Researcher: How does a binder grip a surface where carboxylates, which are costly to strip of water, surround a small nonpolar patch? That is the problem at this site on a cupin domain-containing protein from Natrinema.

Target: MTEPLVRRDDEIEYEPVEAADGLEKGVLIADDHGAPNFAIRRFVLAAGGEVPKHTNDVEHEQYVLAGEYTVGIGDEEHDVEAGDSLLIPAGTVHWYRNEGDEPGAFICAVPNGNDEIELLE

Starting minibinder: SKEDEELNKEFMQFRMDVLNFMAEQAEKIAANGGKLKPKDKKEARIGLSNAKFHAKLYLKNFKRKGNKEMAEMAEELIYQIEEMQKLVNQ

Folding the sequences together gives this model.
């Protein structure tokens, strides 16, 4: 039986995302914690950070927690800010750029399974 | 507790790494006439932004646990990072 769980914000471990400049990923709740269907992760995009064009095999639902930054989704660019929600469909090319002086942050929900980044040449 | 002692050691190592990083940026600034080259500026901005984020998480943890000494050290580190950010962003 899976036990209820609260994880404190300050106890989340963050790891750099190798494919990006200044993006760190914190797994908040995932299958390792007993959540069988999907994971929620928090990403922090440093001031001046960027994530190159890539795709993923699964869709990503995102909610912006902090900051303002630019997201490319398909052929469009969007300036996003705290409170905005995003859908990145599976296979859709996307990228991020934070040209501001403050970090950006977002929650990202993904189905359990393979969510590997595929970079474009 | 053991967990508190491990957190303190982790923070002290993190603090050392950040202080060293800032010293390296200061050296680059001095070597380049008071400014960072564009590539170095990008790296400094990213590094300082990430360092501040983590320092604030340590501070939140220390405050939640009542560790005033470490919280004060984390507050001082955040102040130092913010002063370095001002220098880099000029």
């Amino acid at each position: 039986m899976t036990e209820p769980l609260v994880r404190r914000d300050d106890e989340i471990e963050y790891e750099p995302v190798e494919a990006a400049d200044g993006l760190e990923k914190g797994v908040l709740i995932a299958d390792d914690h007993g959540a069988p269907n999907f994971a929620i992760r928090r990403f922090v995009l440093a001031a001046g950070g960027e994530v190159p064009k890539h795709t993923n095999d699964v869709e990503h639902e995102q909610y912006v927690l902090a900051g303002e930054y630019t997201v490319g989704i398909g052929d469009e660019e969007h300036d996003v800010e705290a409170g905005d929600s995003l859908l990145i469909p599976a296979g859709t090319v996307h990228w991020y750029r934070n040209e501001g002086d403050e970090p950006g942050a977002f929650i990202c929900a993904v189905p359990n399974g393979n969510d590997e980044i595929e970079l474009l040449e | 507790s053991k967990e508190d002692e491990e957190l303190n050691k982790e923070f002290m190592q993190f603090r050392m790494d950040v202080l060293n990083f800032m010293a390296e940026q200061a050296e680059k600034i001095a070597a380049n006439g008071g400014k960072l080259k564009p590539k170095d500026k990008k790296e400094a901005r990213i590094g300082l932004s990430n360092a501040k984020f983590h320092a604030k998480l340590y501070l939140k943890n220390f405050k939640r646990k009542g560790n005033k000494e470490m919280a004060e050290m984390a507050e001082e580190l955040i102040y130092q990072i913010e002063e370095m950010q001002k220098l880099v962003n000029q």

Modeller: Mainly through its second helix. All structures and outcomes here are predictions, with no binding measurements behind them.

Researcher: Binder K42 forms salt bridges with target D21 and E50, S49 hydrogen-bonds to the target's A47 backbone, and N50 touches its E24. What does K42N+S49I+N50T do?

Modeller: It brings a large predicted loss, with no reliable placement on the target. Removing the charge or the hydroxyl could be responsible, but the replacements cannot be separated.

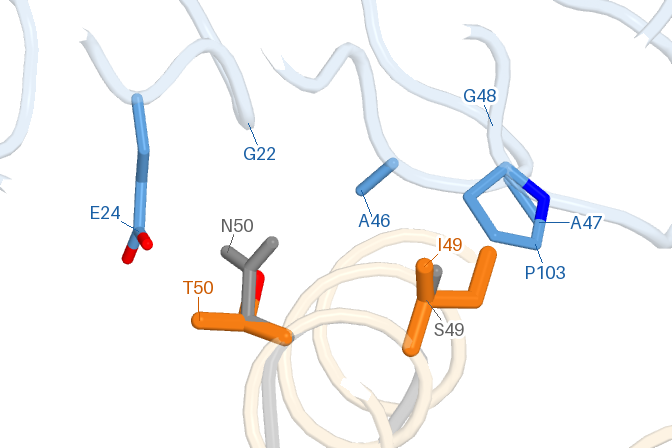
S49I+N50T is overlaid on the earlier pose near target E24, A46 and A47, with old side chains gray, new ones orange and target residues blue. Throughout, dashed lines are the polar contacts of just the one model drawn; only those that persist from model to model count as bonds in the text.

Researcher: R45 pairs with target D101, and R64 with target D10 and E11. What about R45H+R64N?

Modeller: Predicted affinity decreases sharply, and the docking becomes uncertain, probably because salt bridges go at both ends of the helix.

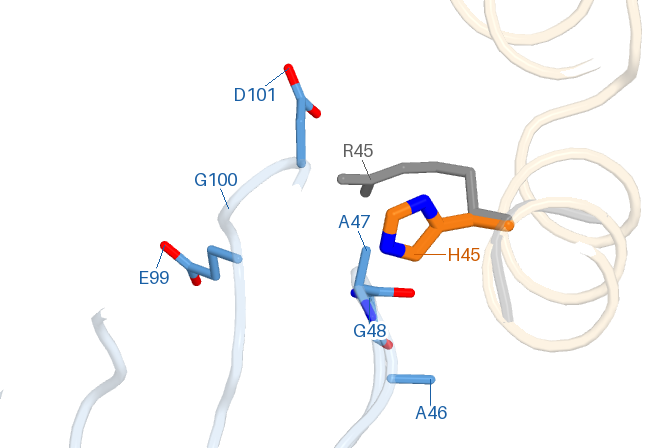
R45H is overlaid on the earlier pose near target G100 and D101.

Researcher: N61D+R64Q also changes that second arginine, along with an asparagine touching target D10. How does it fare?

Modeller: It is a much poorer predicted binder, without a dependable pose. Removing a cation and adding an anion likely suits this acidic patch badly.

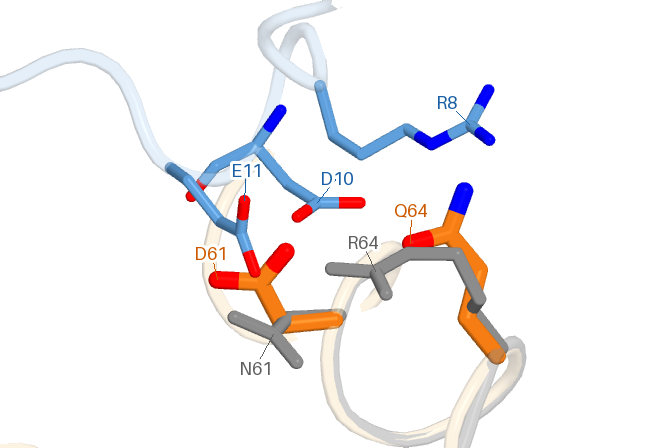
N61D+R64Q is overlaid on the earlier pose near target R8, D10 and E11.

Researcher: And S49D alone, where serine lies against target A46 and A47?

Modeller: The predicted loss is large, and no clear pose emerges. Aspartate is bigger, charged and normally unable to donate a hydrogen bond, so it may fit poorly against the backbone.

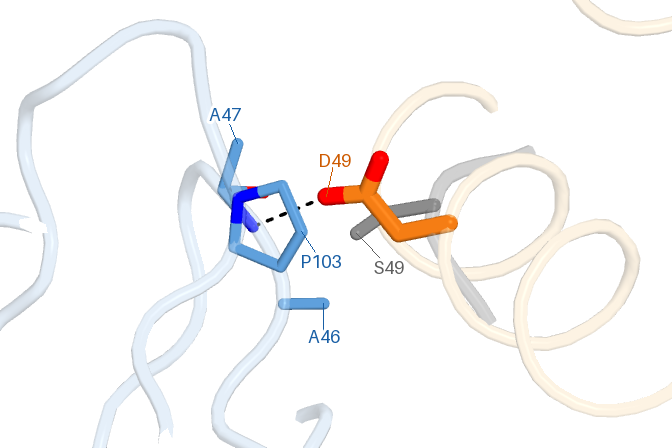
S49D is shown beside target A46, A47 and P103.

Researcher: I46 nestles against the target loops around D21 and A46, while L57 meets target D9 and Y14. What follows from I46Q+L57I?

Modeller: Predicted affinity decreases greatly, leaving the placement unresolved. Polar glutamine may spoil the loop packing, though isoleucine could contribute.

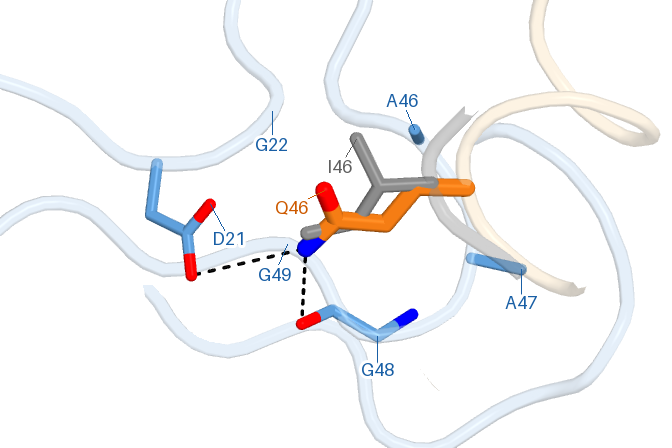
I46Q is shown with target D21, G22, A46 and G48.

Researcher: What of K60F, replacing a lysine that pairs with target D9 and touches D10?

Modeller: A large predicted loss follows, with no trustworthy pose. An aromatic ring presumably cannot compensate for the salt bridge.

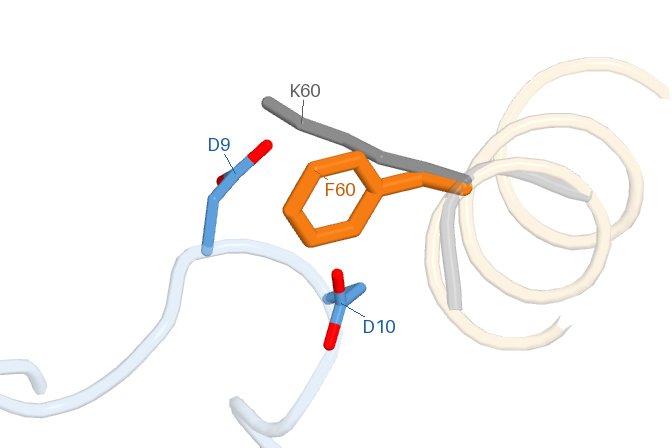
K60F is overlaid on the earlier pose near target D9 and D10.

Researcher: L57M+N61D changes the leucine on target D9 and Y14 and the asparagine on D10. What happens?

Modeller: This candidate is a far poorer predicted binder, of uncertain orientation. Both candidates containing N61D lose, suggesting charge repulsion, but neither isolates it.

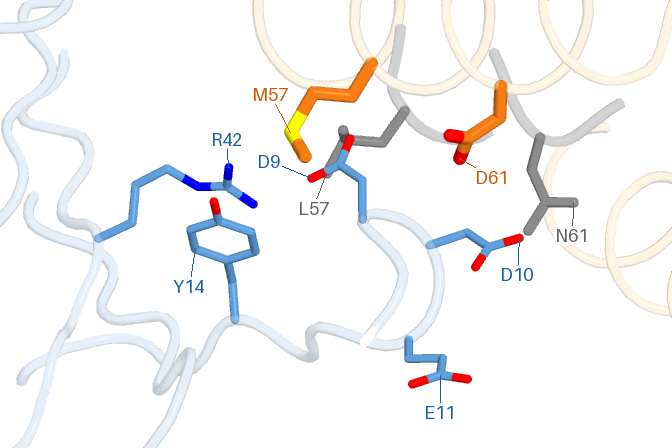
L57M+N61D is shown near target D9, D10 and Y14.

Researcher: The start remains the current lead. What about E10K+N61R, where binder E10 has no lasting contact and N61 touches target D10?

Modeller: Predicted affinity increases, making this the current lead. R61 reaches target D10 and E11, while K10, on the first helix, grazes target E13. Added positive charge probably helps, through either replacement or both.

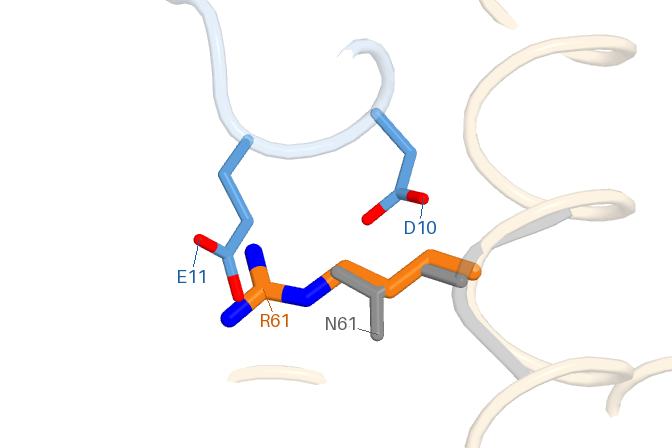
N61R is shown beside target D10 and E11.

Researcher: Here L57 rests on target Y14. What does L57I do alone?

Modeller: It gives a predicted loss. Isoleucine keeps Y14 and adds target D10, so the contacts offer no clear explanation. Its weaker preference for helices may matter.

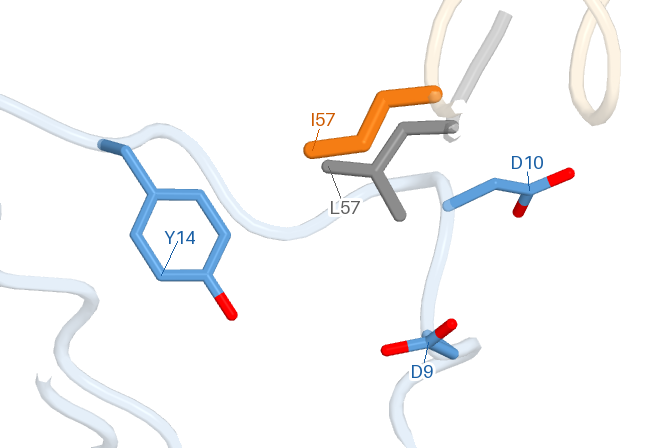
L57I is shown with target D9, D10 and Y14.

Researcher: R45V+R61H+R64Y replaces one arginine at target D101 and two at D10 and E11. How does that compare?

Modeller: Predicted affinity decreases steeply, with no convincing docking. Losing three cations likely removes much of the attraction.

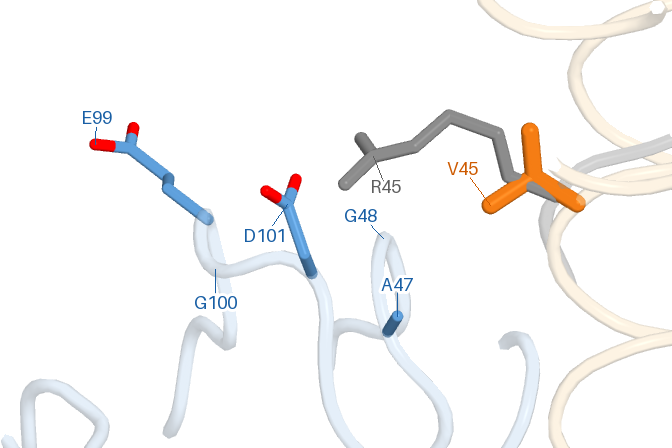
R45V is shown near target G100 and D101.

Researcher: N50 touches target E24, K60 pairs with target D9, and R61 meets target D10 and E11. What about N50F+K60R+R61E?

Modeller: The result is a large predicted loss and an unreliable pose. Reversing the charge beside two carboxylates is a plausible cause, though not isolated.

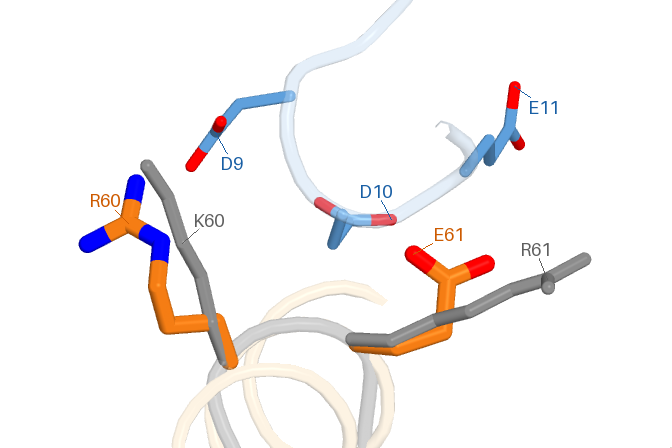
K60R+R61E is overlaid on the earlier pose near target D9, D10 and E11.

Researcher: And N50L, changing only that asparagine against target E24?

Modeller: It is a better predicted binder and becomes the current lead. Leucine keeps E24 and adds target A46, probably extending the nonpolar packing.

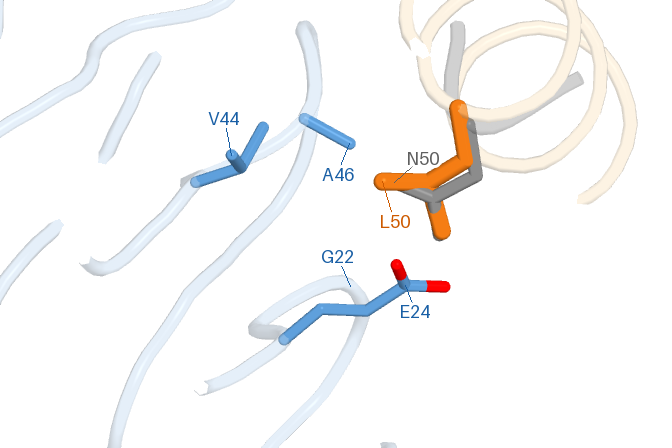
N50L is shown with target E24, V44 and A46.

Researcher: F53 covers target Y14 and V44, and L57 now touches target D9 and Y14. What does F53Y+L57N give?

Modeller: A predicted loss. Y53 lies against target V44, P103 and A105, while N57 only brushes target D9. Both leave Y14, and binder I46 loses target G48 and G49, which may outweigh new contacts elsewhere.

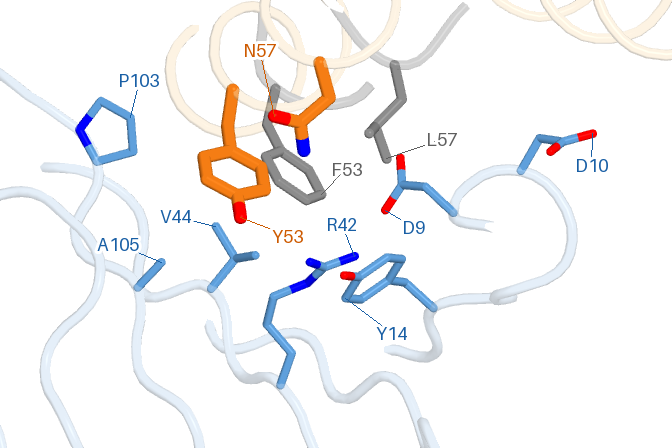
F53Y+L57N is shown near target D9, Y14, V44 and P103.

Researcher: K42Y+R45I+F53H replaces that phenylalanine and the salt-bridge partners of target D21, E50 and D101. What results?

Modeller: A much poorer predicted binder, with no settled placement. Lost charge pairing and a more polar ring could both contribute.

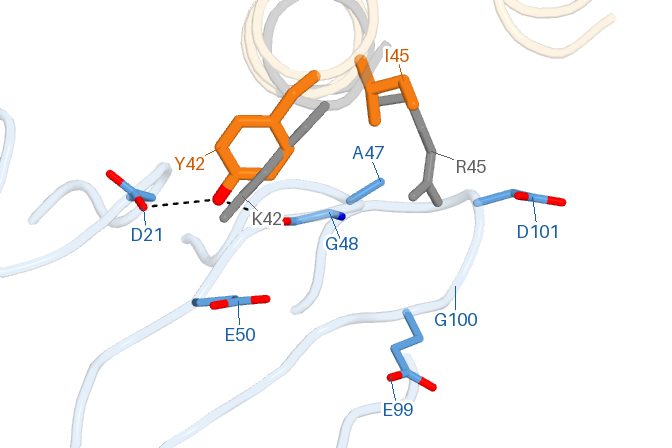
K42Y+R45I is shown near target D21, E50 and D101.

Researcher: Binder L7 has no stable contact, R45 engages target D101 and the E99 and G100 backbone, and K52 pairs with target E102. How does L7A+R45K+K52H fare?

Modeller: It yields a predicted gain and becomes the current lead. K45 keeps target G100 and D101 and adds A47. Neither A7 nor H52 makes lasting contact, and binder H54 leaves target Y14. With a salt bridge also gone, the contacts do not readily explain the gain.

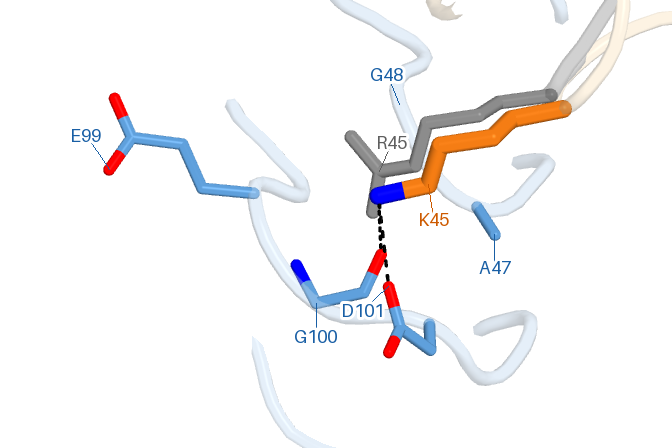
R45K is shown with target A47, G100 and D101.

Researcher: K45R+L50G+F53W changes that lysine, the leucine on target E24 and A46, and the ring on Y14 and V44. What is the effect?

Modeller: Predicted affinity decreases. R45 keeps its salt bridge, but G50 scarcely reaches target A46, and both W53 and L57 lack contact with target Y14. Thinner central packing is the likely reason.

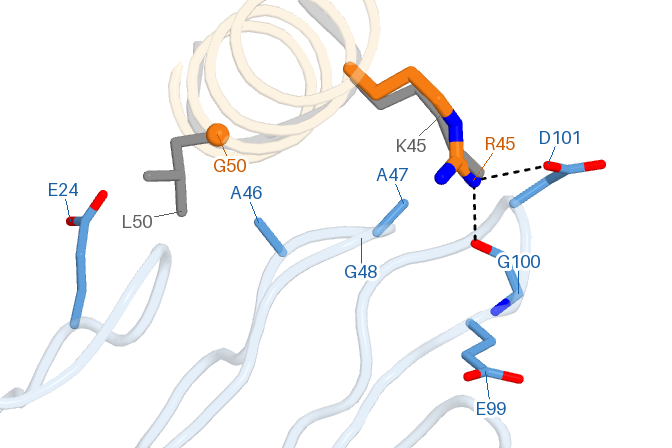
K45R+L50G is shown near target E24, A46 and D101.

Researcher: What about L50I+F53Y+R61P, changing the same leucine and ring, plus the arginine against target D10?

Modeller: The predicted loss is large. I50 and P61 retain their positions' contacts, while Y53 trades target Y14 for A105. Proline may also distort the helix, since binder K60 and R64 each lose some packing.

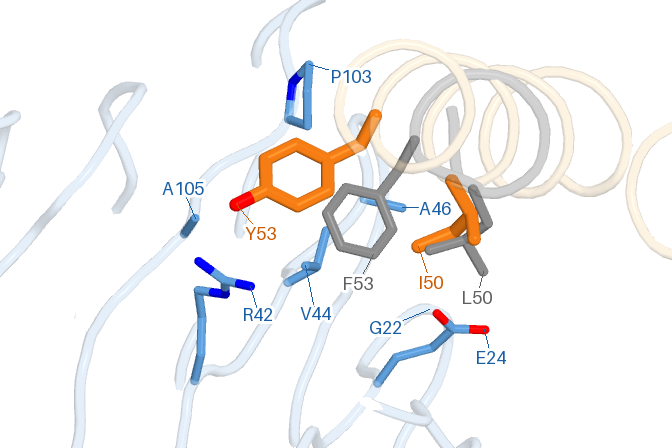
L50I+F53Y is shown with target E24, V44, A46 and A105.

Researcher: Which design is best overall?

Modeller: The one carrying L7A+E10K+R45K+N50L+K52H+N61R, a far better predicted binder than the start, with a confidently modelled interface: SKEDEEANKKFMQFRMDVLNFMAEQAEKIAANGGKLKPKDKKEAKIGLSLAHFHAKLYLKRFKRKGNKEMAEMAEELIYQIEEMQKLVNQ

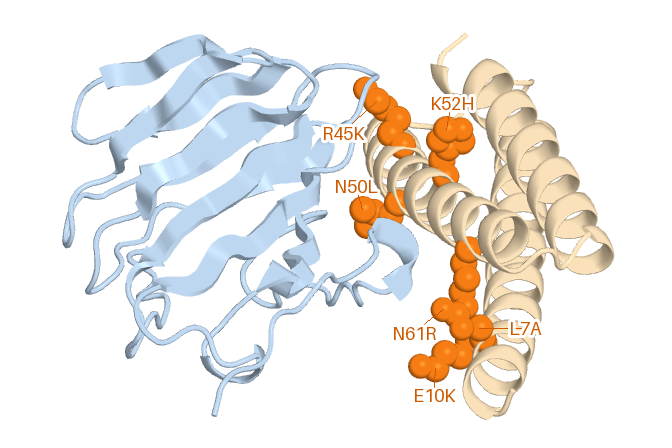
The final complex shows the target in pale blue and the binder in pale orange, with side chains changed from the start as orange spheres.

Researcher: What does this target want from a binder?

Modeller: The predictions favor a helix with a nonpolar middle and positive flanks. At one end, binder K42 pairs with target D21 and E50, and K45 with target D101. At the other, binder K60, R61 and R64 face target D9, D10 and E11, with K10 pairing with target E13. Between them, the binder appears best served by aliphatic I46, L50 and L57, phenylalanine at 53 against target Y14 and V44, and small S49 hydrogen-bonding to the target's A47 backbone. Binder H54 hydrogen-bonds to target E24, though no candidate varies it.

Single replacements argue against aspartate at 49, isoleucine at 57 and phenylalanine at 60. Combined ones suggest, less firmly, avoiding acids or proline at 61, removal of the flanking cations, and changes at 53 that give up target Y14.